# Nanobody substitutions against a YceI-like protein

The target was a lipid/polyisoprenoid-binding YceI-like domain-containing protein from Maricaulaceae.

Target sequence: MLRTSLLALAGLALMAPTALAQDWTVDHDASSVAFETTVSGGAVTGAFDTWTAAITLDPADLENARIEASVTTASGSTGNRQMDDSMLSNAGLNPTDFETARFVSDDIRATDTGYEAHGILTIRGSDQPLVMPFTLDITDGRAVADSHFVIARTDFGIGGSSWGSAAAEIAMVLHIEADAAN

Starting nanobody, numbered sequentially: EVQLVESGGGLVQPGGSLRLSCAASGFTFENYYMSWVRQAPGKGLEWVAVILVVLLSKDYVDSVKGRFTISRDNAKKSLYLQMNSLRAEDTAVYYCARQKRGHIRDTDGVDVRGQGTLVTVSS

All structures and binding outcomes here were predicted from modeled complexes, not measured.

## 1. Arg101 to Tyr

Binder Arg101, in CDR3, only grazed target residues including Ser32, Ala34 and Val173. The binder bearing Tyr was predicted to engage the target about as tightly as the starting design, which remained the baseline. The ring rested on those three residues, but binder Ser57 lost its hydrogen bond to target Thr38, possibly offsetting the gain.

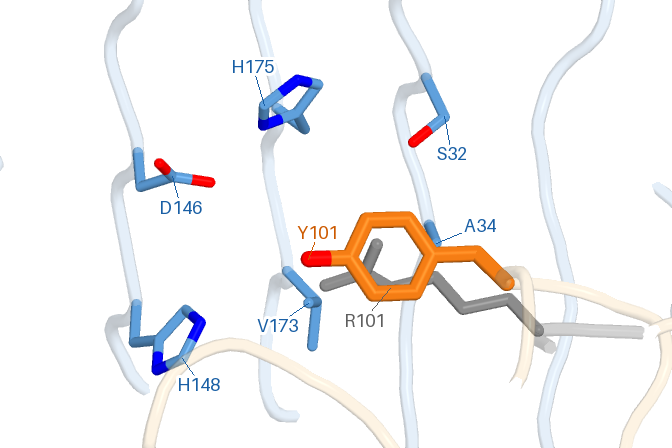
Arg101 to Tyr, with the old side chain gray, the new one orange, and target residues including Ser32, Ala34 and Val173 blue. Each close-up shows one of several predicted models, with close polar atoms joined by dashes; the discussion ignores those that don't recur across predictions.

## 2. Leu55 to Phe and Arg101 to His

Binder Leu55, in CDR2, lay against target Glu169 and Ala171 and made a backbone hydrogen bond to Glu36; binder Arg101 was loosely engaged. With both replaced, modeled binding rose, and this became the baseline. Phe55 kept the bond and reached target Val150, while His101 met target His175. The larger ring may have covered the nonpolar strand surface better, though neither substitution was tested alone.

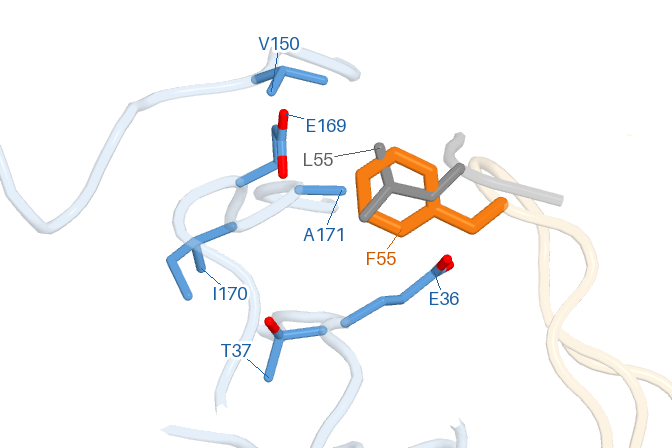
Leu55 to Phe beside target Glu36, Val150 and Ala171.

## 3. Val53 to Lys and Phe55 to Arg

Binder Val53 contacted target His148 and Val173, and Phe55 covered target Val150 and Ala171. Predicted binding after these substitutions was greatly reduced. No reliable pose emerged, plausibly because long, charged side chains suited this largely nonpolar patch poorly.

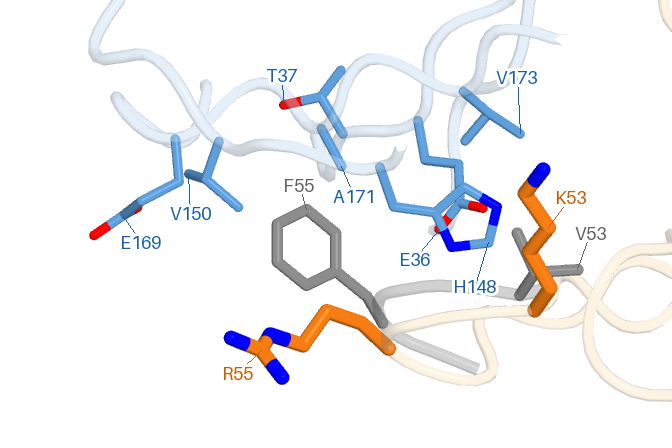
Val53 to Lys and Phe55 to Arg, overlaid on the baseline pose near target Glu36, Val150 and Val173.

## 4. Glu30 to Thr

Binder Glu30, in CDR1, only brushed target His148. Thr made predicted binding weaker. It brushed the same residue, so the contacts did not explain the loss.

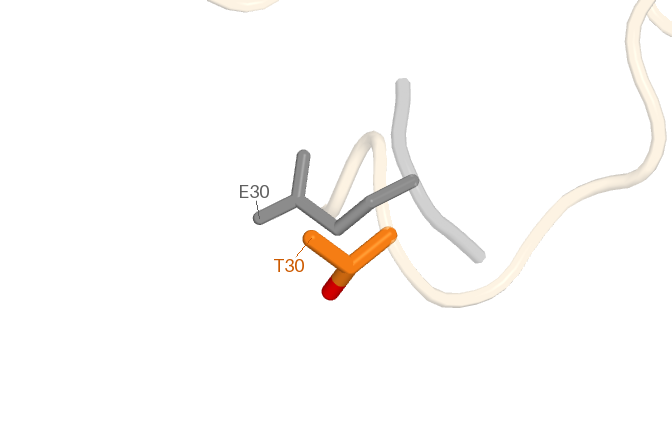
Glu30 to Thr, with no target residue close enough to draw.

## 5. Tyr32 to Met and Ser57 to Arg

Binder Tyr32 skimmed target His175, and Ser57 sat against target Ala43. In the model, this design performed far worse than the baseline. It could not be placed with confidence; crowding by arginine or lost aromatic support for CDR1 could have contributed.

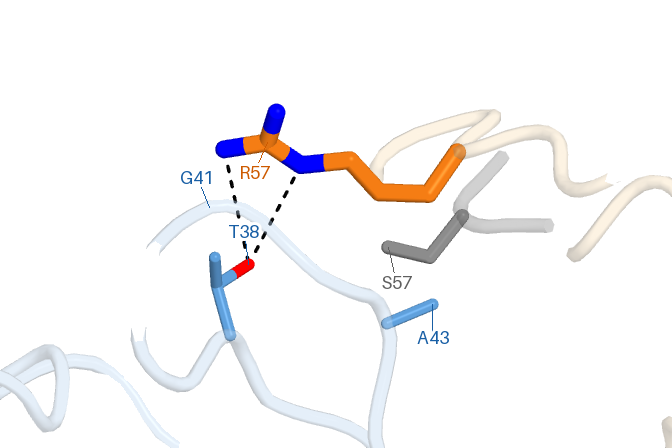
Ser57 to Arg near target Thr38, Gly41 and Ala43.

## 6. Val54 to Ser and His101 to Leu

Binder Val54 nestled among target Glu36, His148 and Ala171, while His101 touched target His175. Built from the baseline, this design was predicted to be much the weaker binder. Its pose was uncertain. Serine may have given up useful nonpolar contact, but its effect could not be separated from leucine's.

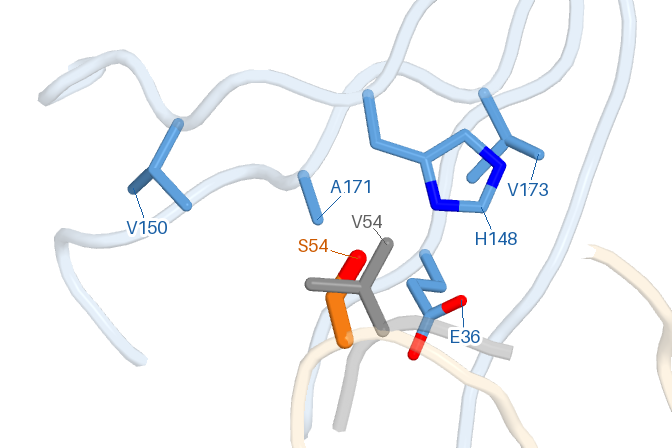
Val54 to Ser among target Glu36, His148 and Ala171.

## 7. Ile104 to Val

Binder Ile104, in CDR3, leaned on target Thr45. The binder bearing Val was predicted to engage the target more tightly and became the baseline. Valine kept the same contact, leaving the gain unexplained, although a shorter side chain may have fitted more easily.

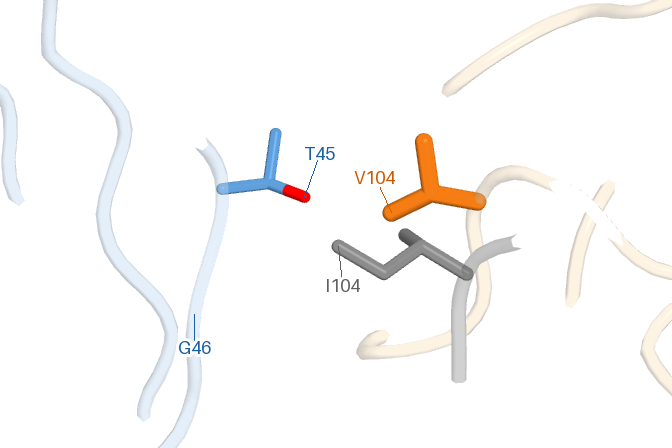
Ile104 to Val beside target Thr45 and Gly46.

## 8. Phe55 to His and Arg105 to Asp

Binder Phe55 lay across target Glu36, Val150, Glu169 and Ala171, and Arg105 hydrogen-bonded to target Thr45 and the Ala43 backbone. With both substituted, modeled binding dropped sharply. His55 made only glancing contact and Asp105 nothing lasting, suggesting that two anchors had loosened together.

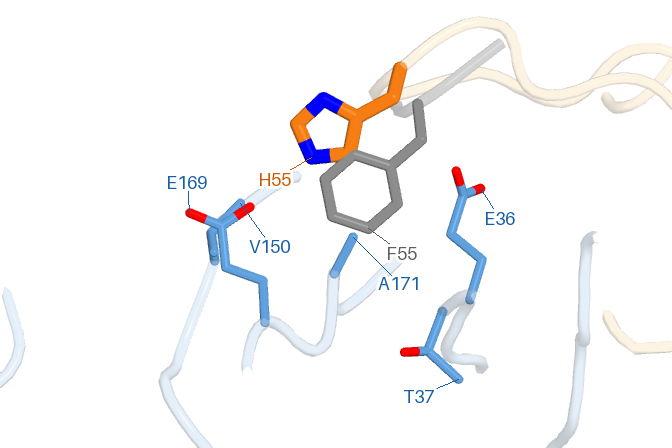
Phe55 to His near target Glu36, Val150 and Glu169.

## 9. Tyr32 to Phe

Binder Tyr32 scarcely reached target His175. Predicted binding after removal of its hydroxyl was reduced. Phe32 settled against His175, while binder His101 lost its hydrogen bond and packing there and instead contacted target Ser32, Ala34 and Val173. That exchange may have cost more than it gained.

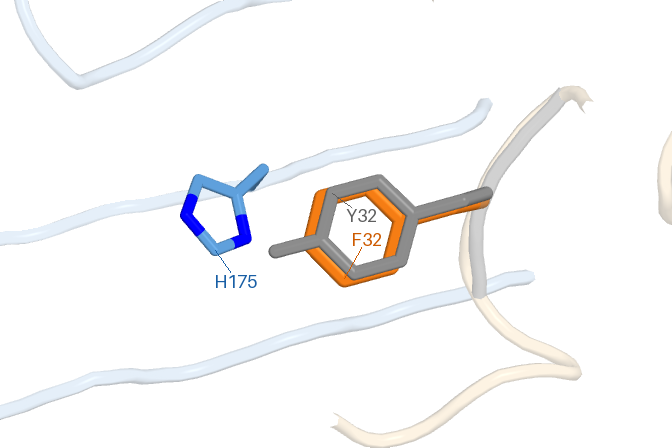
Tyr32 to Phe beside target His175.

## 10. Tyr33 to Leu and Arg105 to Phe

Binder Tyr33 hydrogen-bonded to target Glu36 and touched Thr45; binder Arg105 bonded to target Ala43 and Thr45. The paired substitutions made predicted binding stronger and were carried forward.

The pose shifted, with Leu33 on target Thr45 and Phe105 over target Ala43 and Thr45. Binder Asn31 gained a hydrogen bond to target His148, while Phe55 lost its backbone bond to target Glu36. Nonpolar packing and the new seating apparently outweighed the lost bonds, though neither substitution could be credited alone.

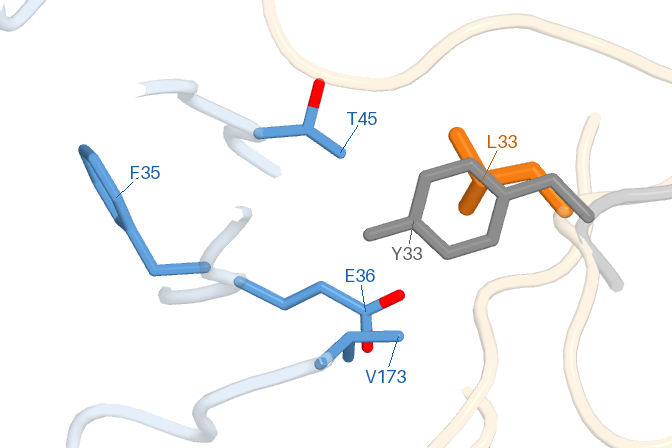
Tyr33 to Leu near target Glu36 and Thr45.

## 11. His101 to Pro and Val104 to Tyr

Binder His101 now hydrogen-bonded to target Glu36 and contacted Ala34, Thr45 and Val173; binder Val104 touched target Gly79. This design performed worse than the baseline in the prediction. Pro101 retained only target Ala34, and Tyr104 reached the target loop at Gly79 and Asn80. The added loop contact may not have repaid the loss of histidine's interactions.

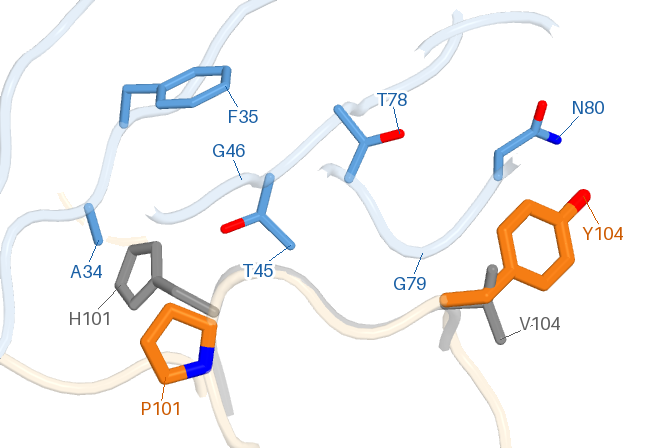
His101 to Pro and Val104 to Tyr near target Ala34, Thr45, Gly79 and Asn80.

## 12. Asn31 to Asp and Gly102 to Thr

Binder Asn31 hydrogen-bonded to target Asp146 and His148, and Gly102 made a backbone bond to target Thr45. The resulting design was computed to be a far weaker binder. Asp31 kept the His148 bond but placed a negative charge beside Asp146, and Thr102 lost the backbone bond. Either could have hurt.

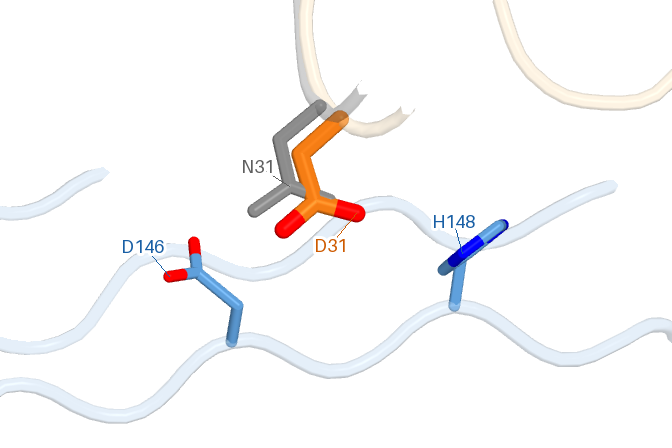
Asn31 to Asp beside target Asp146 and His148.

## 13. Ser57 to Val and His103 to Val

Binder Ser57 lightly touched target Thr38 and Ala43, as His103 did target Thr45 and Thr78. The binder bearing both valines was expected to engage about as tightly as the baseline, which was retained. Val57 sat more closely against its neighbors and Val103 stayed peripheral, suggesting some tolerance at these edges.

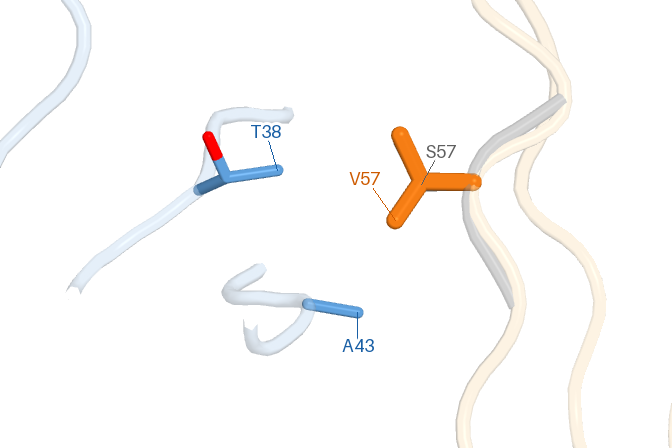
Ser57 to Val beside target Thr38 and Ala43.

## 14. Val104 to Ile

Binder Val104 rested on target Gly79. With isoleucine restored, modeled binding dropped. Ile104 contacted target Thr45 instead. Valine had thus been favored both before and after the pose shift, consistent with a preference for the smaller side chain.

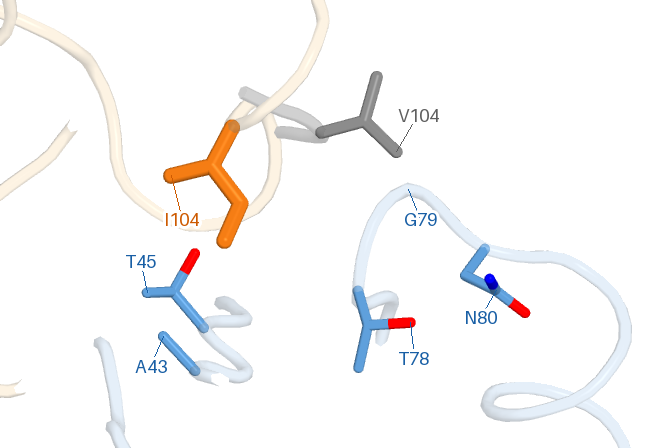
Val104 to Ile near target Thr45 and Gly79.

## 15. Asn31 to Thr and Ser57 to Gly

Binder Asn31 bridged target Asp146 and His148, while Ser57 grazed target Thr38 and Ala43. Computed binding after these substitutions was reduced. Thr31 bonded only to Asp146, which binder Thr28 also engaged, and Gly57 held no stable contact. The missing His148 bond or a more flexible CDR2 may have been responsible.

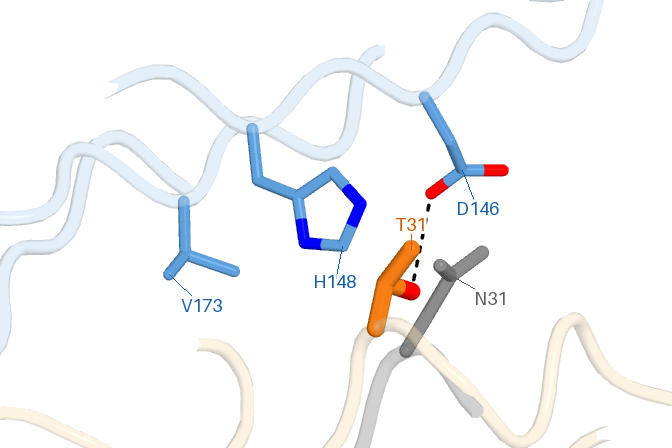
Asn31 to Thr near target Asp146 and His148.

## 16. Leu33 to Tyr and Val53 to Gly

Binder Leu33 touched target Thr45, and Val53 fitted against target Glu36, His148 and Val173. These substitutions made predicted binding far weaker, and no dependable pose was found. Tyr33 had been accommodated earlier, so losing the valine side chain seemed the likelier cause, though it was not isolated.

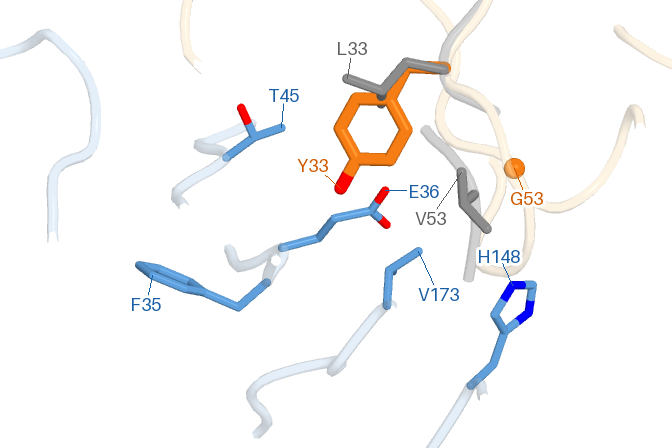
Leu33 to Tyr and Val53 to Gly, overlaid on the baseline pose near target Glu36, Thr45 and His148.

## 17. Leu52 to Asp and Gly102 to Lys

Binder Leu52 spanned target Glu36, Ala43 and Thr45, and Gly102 made its backbone bond to target Thr45. This design performed far worse than the baseline in the model. Lys102 formed a salt bridge with target Asp49, but the backbone bond disappeared and Asp52 sat near the like-charged target Glu36. Repulsion and lost contacts probably outweighed the new ion pair.

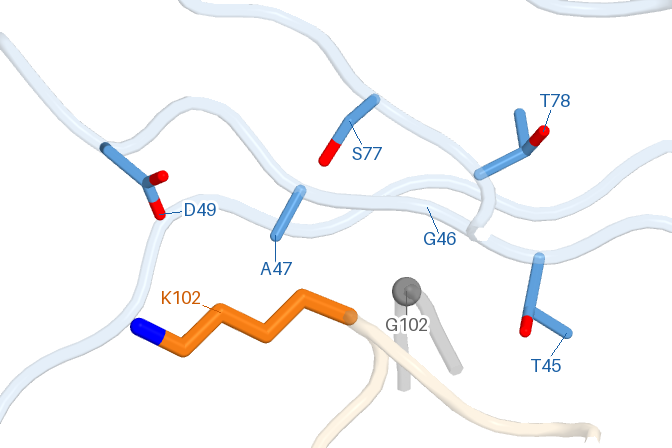
Gly102 to Lys near target Thr45 and Asp49.

## 18. Val54 to Asn and Phe105 to Met

Binder Val54 contacted target His148 and Ala171, and Phe105 covered target Ala43 and Thr45. Built from the baseline, this design was predicted to bind much more weakly. Asn54 kept the backbone bond to target Glu36 but lost His148, and Met105 found no persistent partner. Poorer packing at either site could have explained the decline.

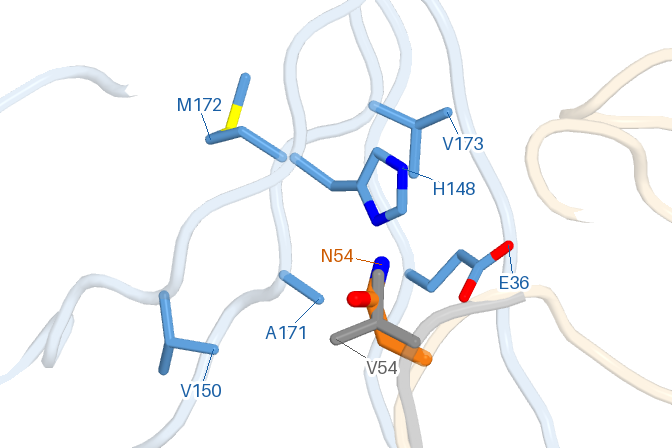
Val54 to Asn among target Glu36, His148 and Ala171.

## The final design and what the predictions favored

Design 10 was the best overall, with predicted binding far better than at the start and a confidently modeled interface. It carried Tyr33 to Leu, Leu55 to Phe, Arg101 to His, Ile104 to Val and Arg105 to Phe.

Final sequence: EVQLVESGGGLVQPGGSLRLSCAASGFTFENYLMSWVRQAPGKGLEWVAVILVVFLSKDYVDSVKGRFTISRDNAKKSLYLQMNSLRAEDTAVYYCARQKHGHVFDTDGVDVRGQGTLVTVSS

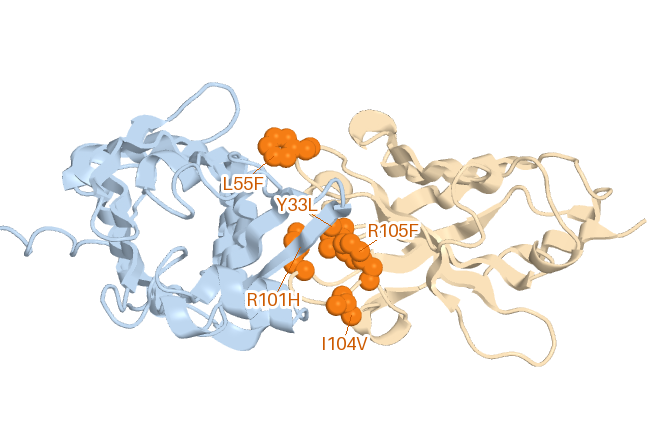
The final complex, with the target pale blue, the binder pale orange and the substituted side chains as orange spheres.

The predictions favored a hydrophobic CDR2 across the target's strands. Binder Leu52, Val53, Val54 and Phe55 covered a surface including target Ala43, His148, Val150, Ala171 and Val173, with backbone hydrogen bonds from positions 53 and 54 to target Glu36. They also favored nonpolar binder Leu33 and Phe105 together around target Thr45, and a compact Val104 by target Gly79.

The preferred polar contacts were a neutral Asn31 bridging target Asp146 and His148, binder His101 bonding to target Glu36, and the Gly102 backbone bond to target Thr45.

Every design that put a charged, polar or glycine residue at binder positions 52 to 55 fared far worse in the model, although each carried two substitutions. The predictions argued against such changes, against acidic side chains beside target Glu36 or Asp146, and, more tentatively, against replacing binder Gly102.